A binder for the opioid growth factor receptor (OGFr) conserved domain-containing protein from Oceanospirillales faces a mixed surface. Prolines and aliphatic side chains lie among acidic residues and exposed loop backbone, so the binder must cover nonpolar patches without stranding polar groups.

Target sequence: MYEVFPMDSRLNPMQLQWLQFYLHGGEDNRGRTLAHIRSQRFSWLEGTHDYVQWLFPLPEASGANQQSPLLTPALARRFMAHPNAESELLTSLDCIAHFWGIVRRQLHFSPNELAGEQEPLWCCPASHNQLRISRVLGCLSCLGQVPIAYELFNYLVNRLRQHGLDPAQLEAVPYWKGASTREPLLPDCAPSIEEIELSLPR

Starting binder, a three-helix design of 74 residues: MLTPEEALAENERILARIARRLARTLPPEVVNSQYREILGYLRRHADDPERSFIALRHRLAKLAKAARRVAAER

Structure prediction before any mutation:
Amino acid sequence: MYEVFPMDSRLNPMQLQWLQFYLHGGEDNRGRTLAHIRSQRFSWLEGTHDYVQWLFPLPEASGANQQSPLLTPALARRFMAHPNAESELLTSLDCIAHFWGIVRRQLHFSPNELAGEQEPLWCCPASHNQLRISRVLGCLSCLGQVPIAYELFNYLVNRLRQHGLDPAQLEAVPYWKGASTREPLLPDCAPSIEEIELSLPR
Amino acid sequence: MLTPEEALAENERILARIARRLARTLPPEVVNSQYREILGYLRRHADDPERSFIALRHRLAKLAKAARRVAAER
């Protein structure tokens, strides 16, 4: 027995609260549940500024005074081990994408029926929603949703072009690209091709 | 060592091989849909074969997990 101590027990209280928030119906630092945030009107989602860090945490602090959980490999390991983690994260993505006028089917992104009203929130020269987009892309990448993050990035760039905006001229696009290509926090948790093939049913 | 074209070809071969295995357990229409989406991703991002390979492994692992779940319910 070469390992008897739990290596992952070093989560801080906010990280533990975040796991409860995402996986077990708990509350964020403002007393809101994940379901409550997902059910909000678009005006609330646009006007409220402290929920996105709980839906899509990052390893870096957003500022010295942010009251939000920080991703670490230990937190990511605990989250990703839960059977519902991927579906809950992608449901949060689908919720905020809908607010931005976007629908996702697996790896494919397209405009939803509200895109005409909602796309101006981000499909413009500059907007605070472009910073939110960077956060979403970064969190997806850090938590191993690599194909989804990159396909979302490609969709956003293509929509900018379709609206006559040059992606090379938008300050946000390099940040979106960088976020969509971040290394996962647990890159060695992806099994090898050999391990995948051995795991397949007979 | 591999050129980007060679790496893409290897990734496509791996995808096709494992997709054939997955079709033994998962519905063929699900496997074909996933195959087309993953193949499109690999081709769109052929200029970054290391990141594409990570994405390929991640997606195949998810499908393998789904196949194991279906097989266990038989």

All structures and binding effects here, however plausible, are computed rather than measured. Each round makes replacements in the incumbent, the best binder so far.

## Round 1: Position 25

Thr25 in binder helix 1 only grazes target Pro201. What comes of changing threonine 25 to tyrosine?

Prediction: Affinity is expected to stay about level, and the incumbent remains. The tyrosine rests on target Pro201 and hydrogen-bonds to the Arg202 backbone, but shifting contacts elsewhere may offset these gains.

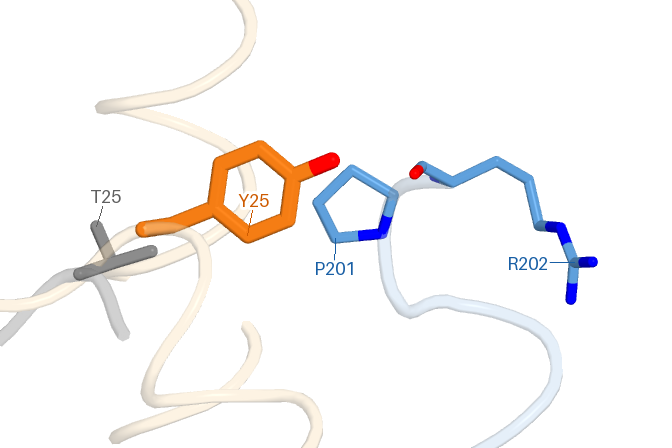
Threonine 25 (gray, old) to tyrosine (orange, new), with target Pro201 and Arg202 in blue. In every panel, a dashed line is a polar contact in that particular model; the description keeps to bonds found in a majority of the models.

## Round 2: Position 18

Ile18 in binder helix 1 lies against target Ile193 and Glu197. How does isoleucine 18 to phenylalanine fare?

Prediction: It roughly ties with the incumbent and is dropped. The ring additionally reaches target Ile196 and Leu200, so more contact need not mean higher predicted affinity.

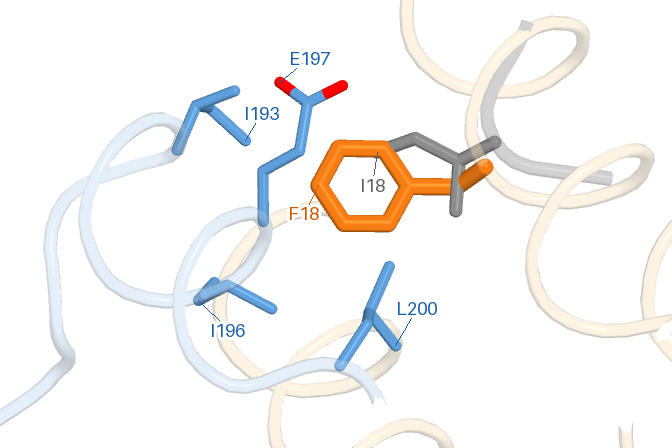
Isoleucine 18 to phenylalanine, with target Ile193, Ile196, Glu197 and Leu200.

## Round 3: Positions 5 and 55

In the binder, Glu5 of helix 1 has no lasting target contact, while Ala55 of helix 3 touches target Pro147. What follows from glutamate 5 to arginine together with alanine 55 to arginine?

Prediction: The pair is expected to enhance affinity greatly, and both are carried forward. The binder shifts, with its Arg55 meeting target Pro187 and forming a salt bridge to Glu183. On helix 2, binder Val30 gains contact with target Leu107 and Glu151, and binder Ser33 hydrogen-bonds to that glutamate. Binder Arg5 still has no partner, making the new charge pairing a plausible cause, though neither replacement is tested alone.

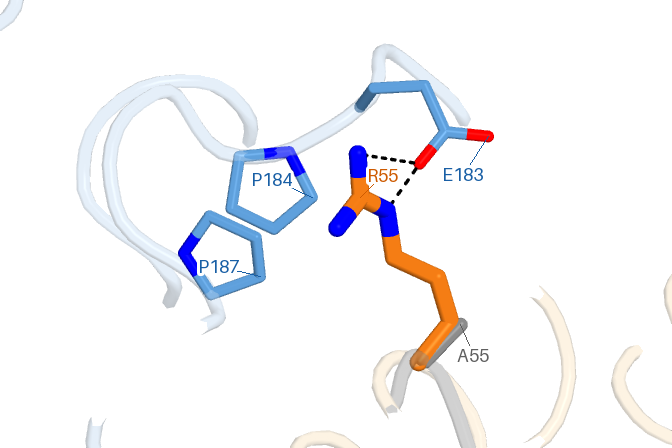
Alanine 55 to arginine, with target Glu183, Pro184 and Pro187 and the old binder overlaid on the new pose.

## Round 4: Position 64

Ala64 in binder helix 3 sits against target Leu200. What does alanine 64 to phenylalanine do?

Prediction: The variant comes out far behind and is discarded. No reliable bound arrangement emerges, perhaps because the ring cannot fit where a methyl group does.

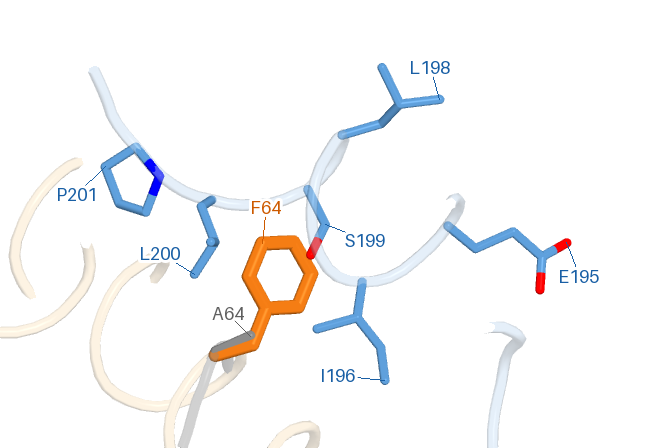
Alanine 64 to phenylalanine, overlaid on the earlier pose near target Ile196, Ser199, Leu200 and Pro201.

## Round 5: Position 66

Ala66 in binder helix 3 touches target Leu107. What about alanine 66 to arginine?

Prediction: This is expected to reduce affinity sharply, so alanine stays. The arginine finds no steady partner, and the binder moves, losing its Val30 and Ser33 contacts. A long, charged side chain probably suits this nonpolar spot poorly.

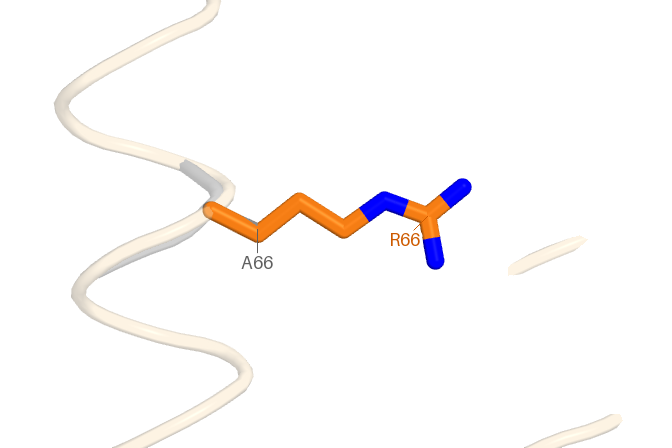
Alanine 66 to arginine, with the old binder overlaid on the new pose and no target residue close enough to draw.

## Round 6: Position 22

Leu22 in binder helix 1 meets target Leu200. How does leucine 22 to phenylalanine compare?

Prediction: Little change in affinity is expected, and the incumbent stands. The ring meets the same target leucine, suggesting that either hydrophobic side chain serves.

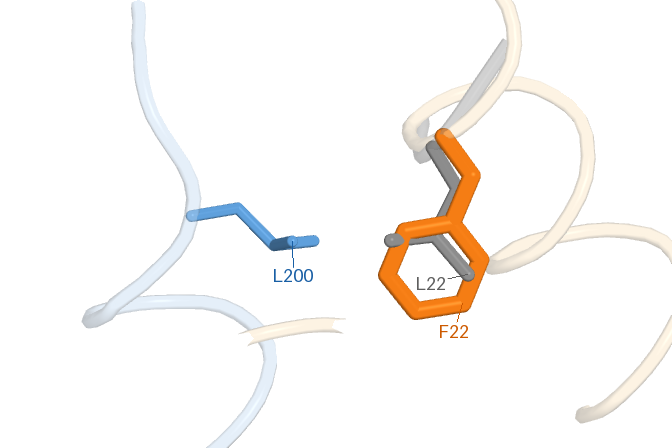
Leucine 22 to phenylalanine, beside target Leu200.

## Round 7: Position 73

Near the binder's C-terminus, Glu73 forms a salt bridge with target Arg105 and a hydrogen bond with Gln106. What results from glutamate 73 to aspartate?

Prediction: It falls far behind the incumbent, with no dependable placement on the target. Aspartate keeps the charge but is one methylene shorter, so reach may matter here.

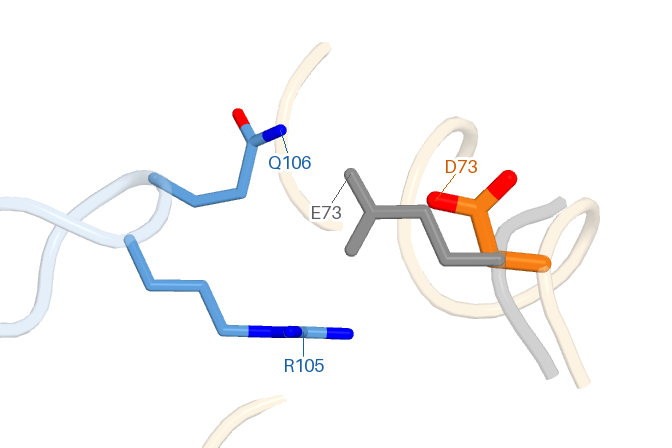
Glutamate 73 to aspartate, overlaid on the earlier pose beside target Arg105 and Gln106.

## Round 8: Positions 25 and 61

Binder Thr25 brushes target Pro201, and Ala61 in binder helix 3 contacts target Pro191 and Ile196. What if threonine 25 to tyrosine accompanies alanine 61 to tyrosine?

Prediction: Together they are expected to reduce affinity greatly, and neither is kept. The complex is too uncertain to interpret. Tyr25 was neutral in the starting binder, but that does not establish which replacement is responsible here.

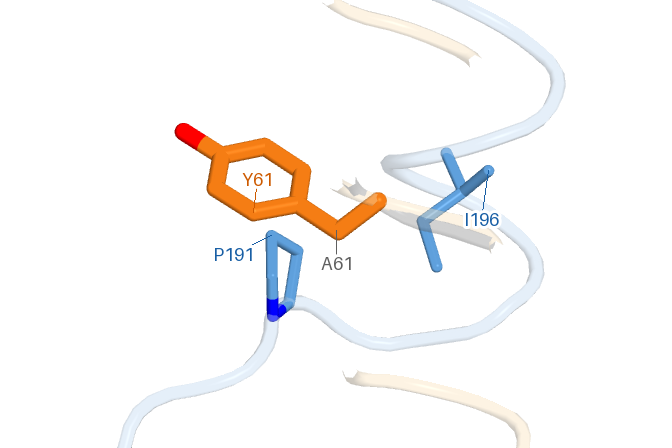
Alanine 61 to tyrosine, overlaid on the earlier pose beside target Pro191 and Ile196.

## Round 9: Position 45

His45 in binder helix 2 scarcely reaches target Glu183. How does histidine 45 to arginine fare?

Prediction: The incumbent stays far ahead. The arginine lies against target Tyr150 instead of pairing with the glutamate, and the displaced binder loses its Val30 and Ser33 contacts, which may explain the setback.

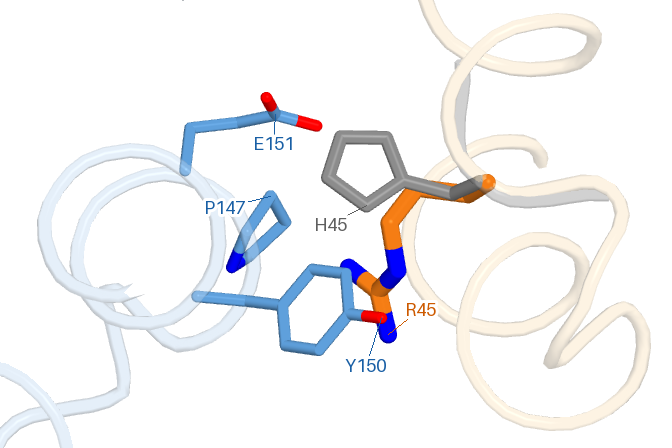
Histidine 45 to arginine, with target Pro147, Tyr150 and Glu151 and the old binder overlaid on the new pose.

## Round 10: Positions 22 and 33

Binder Leu22 touches target Leu200, and binder Ser33 hydrogen-bonds to target Glu151. What comes of leucine 22 to phenylalanine plus serine 33 to alanine?

Prediction: The pair comes out far behind and is dropped, yielding no trustworthy complex. Because the phenylalanine alone was neutral, loss of the serine hydroxyl is the likelier cause, although a combined effect remains possible.

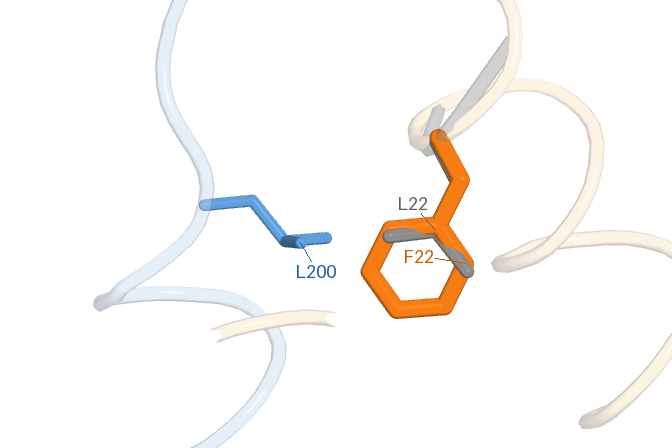
Leucine 22 to phenylalanine, overlaid on the earlier pose beside target Leu200.

## Round 11: Position 62

Lys62 in binder helix 3 forms a salt bridge with target Glu86 and leans on Pro147. What does lysine 62 to glutamine do?

Prediction: It is expected to enhance affinity and joins the incumbent. Glutamine gives up the salt bridge but keeps the proline contact, while binder Arg59 gains contact with target Val146. A neutral amide may be easier to bury beside proline than a charge.

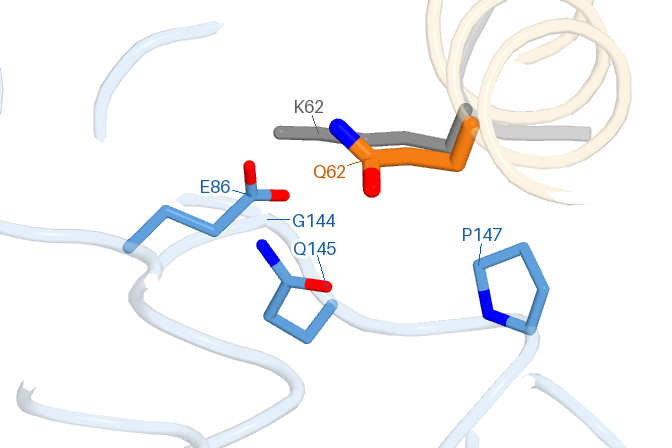
Lysine 62 to glutamine, with target Glu86, Gly144, Gln145 and Pro147.

## Round 12: Position 61

Binder Ala61 now touches only target Ile196. What happens with alanine 61 to tyrosine alone?

Prediction: This variant comes out ahead and becomes the incumbent. The ring spreads over target Ala190, Pro191 and Ile196, probably burying more nonpolar surface. Unlike in round 8, the binder has Thr25 and Gln62, so the tyrosine's effect seems to depend on context.

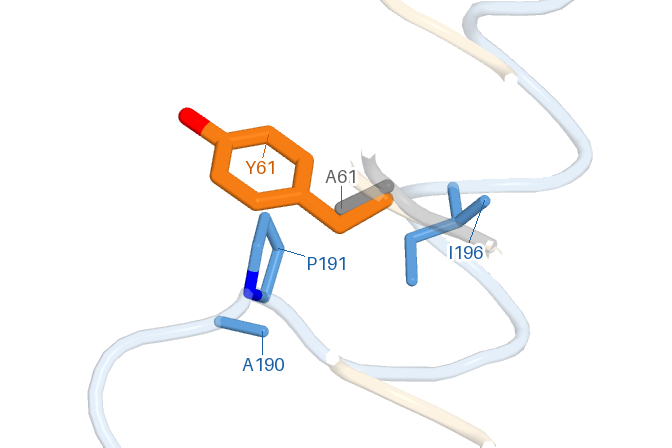
Alanine 61 to tyrosine, with target Ala190, Pro191 and Ile196.

## Round 13: Position 70

Val70 in binder helix 3 rests against target Gln106. What about valine 70 to serine?

Prediction: A large drop in affinity is expected, so valine stays. Serine makes no lasting contact, and the binder shifts, losing its Val30 and Ser33 contacts. Valine's nonpolar bulk may help seat this end of the helix.

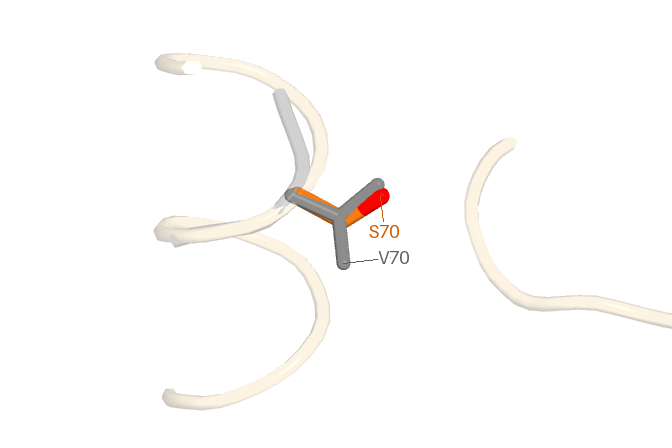
Valine 70 to serine, with the old binder overlaid on the new pose and no target residue near enough to show.

## Round 14: Position 57

Arg57 in binder helix 3 hydrogen-bonds to the backbone of target Asp188 and runs along Ala190 through Ile193. How does arginine 57 to tyrosine compare?

Prediction: Tyrosine comes out behind, and arginine is retained. The ring covers the same stretch and adds target Ile196, but the backbone bond disappears and binder helix 1 loses packing against target Glu197. These losses probably outweigh the gains.

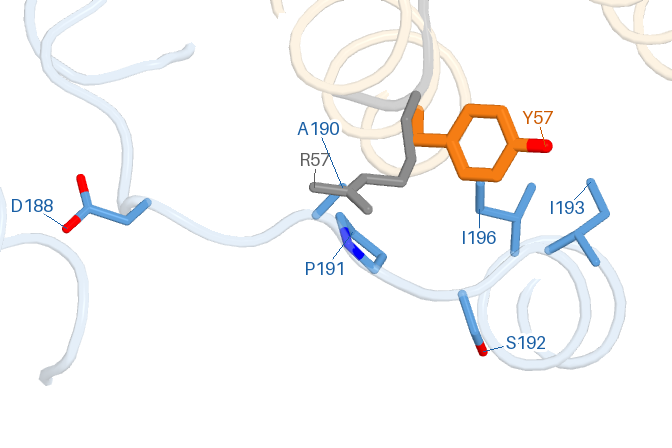
Arginine 57 to tyrosine, with target Asp188, Ala190 through Ile193, and Ile196.

## Round 15: Positions 18 and 69

Binder Ile18 touches target Glu197, while binder Arg69 forms a salt bridge with target Glu86 and contacts Gln106. What follows from isoleucine 18 to valine with arginine 69 to proline?

Prediction: The pair is expected to reduce affinity greatly and is discarded. Valine still touches target Glu197, but proline loses the arginine's partners and could distort helix 3. That makes proline the likelier cause, though the effects are not separated.

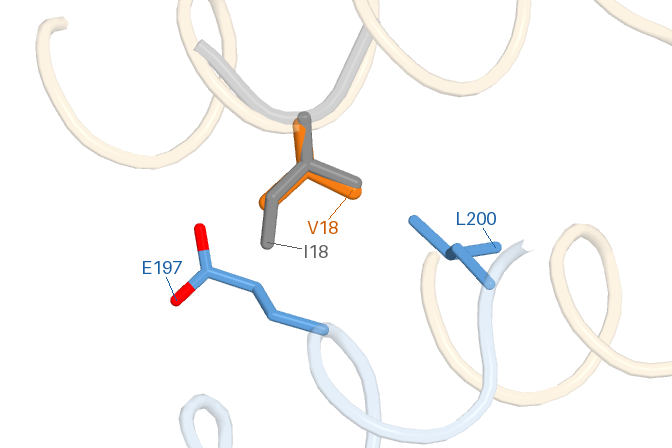
Isoleucine 18 to valine, with target Glu197 and Leu200 and the old binder overlaid on the new pose.

## What the predictions favor

The best design combines glutamate 5 to arginine, alanine 55 to arginine, alanine 61 to tyrosine and lysine 62 to glutamine. It comes out far ahead of the start in the prediction, with a confidently modelled interface.

Final sequence: MLTPREALAENERILARIARRLARTLPPEVVNSQYREILGYLRRHADDPERSFIRLRHRLYQLAKAARRVAAER

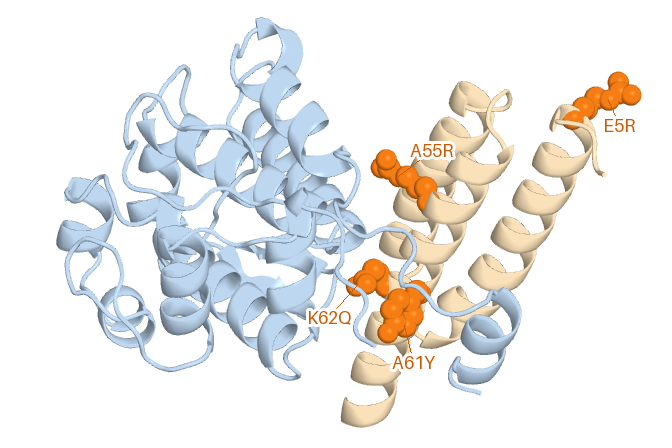
The final complex, with the target pale blue, the binder pale orange and the replaced side chains as orange spheres.

Binder helix 3 carries most of the interface. There the predictions favor Arg57 bonding to target backbone, neutral Gln62 against target Pro147 and, in that setting, aromatic Tyr61 over target Pro191 and Ile196. They also support positive binder side chains at 55 and 69, facing target Glu183 and Glu86, though both were changed only in pairs. Near target Gln106, they prefer the bulk of binder Val70 and the reach of Glu73.

On helix 2, nonpolar Val30 and the Ser33 hydroxyl appear to anchor the binder at target Leu107 and Glu151. Helix 1 supplies hydrophobic contact with target Ile193 and Leu200, with no predicted gain from rings at binder positions 18, 22 or 25. The predictions disfavor bulky replacements for binder Ala64 and Ala66, arginine at 45 and, probably, proline within helix 3.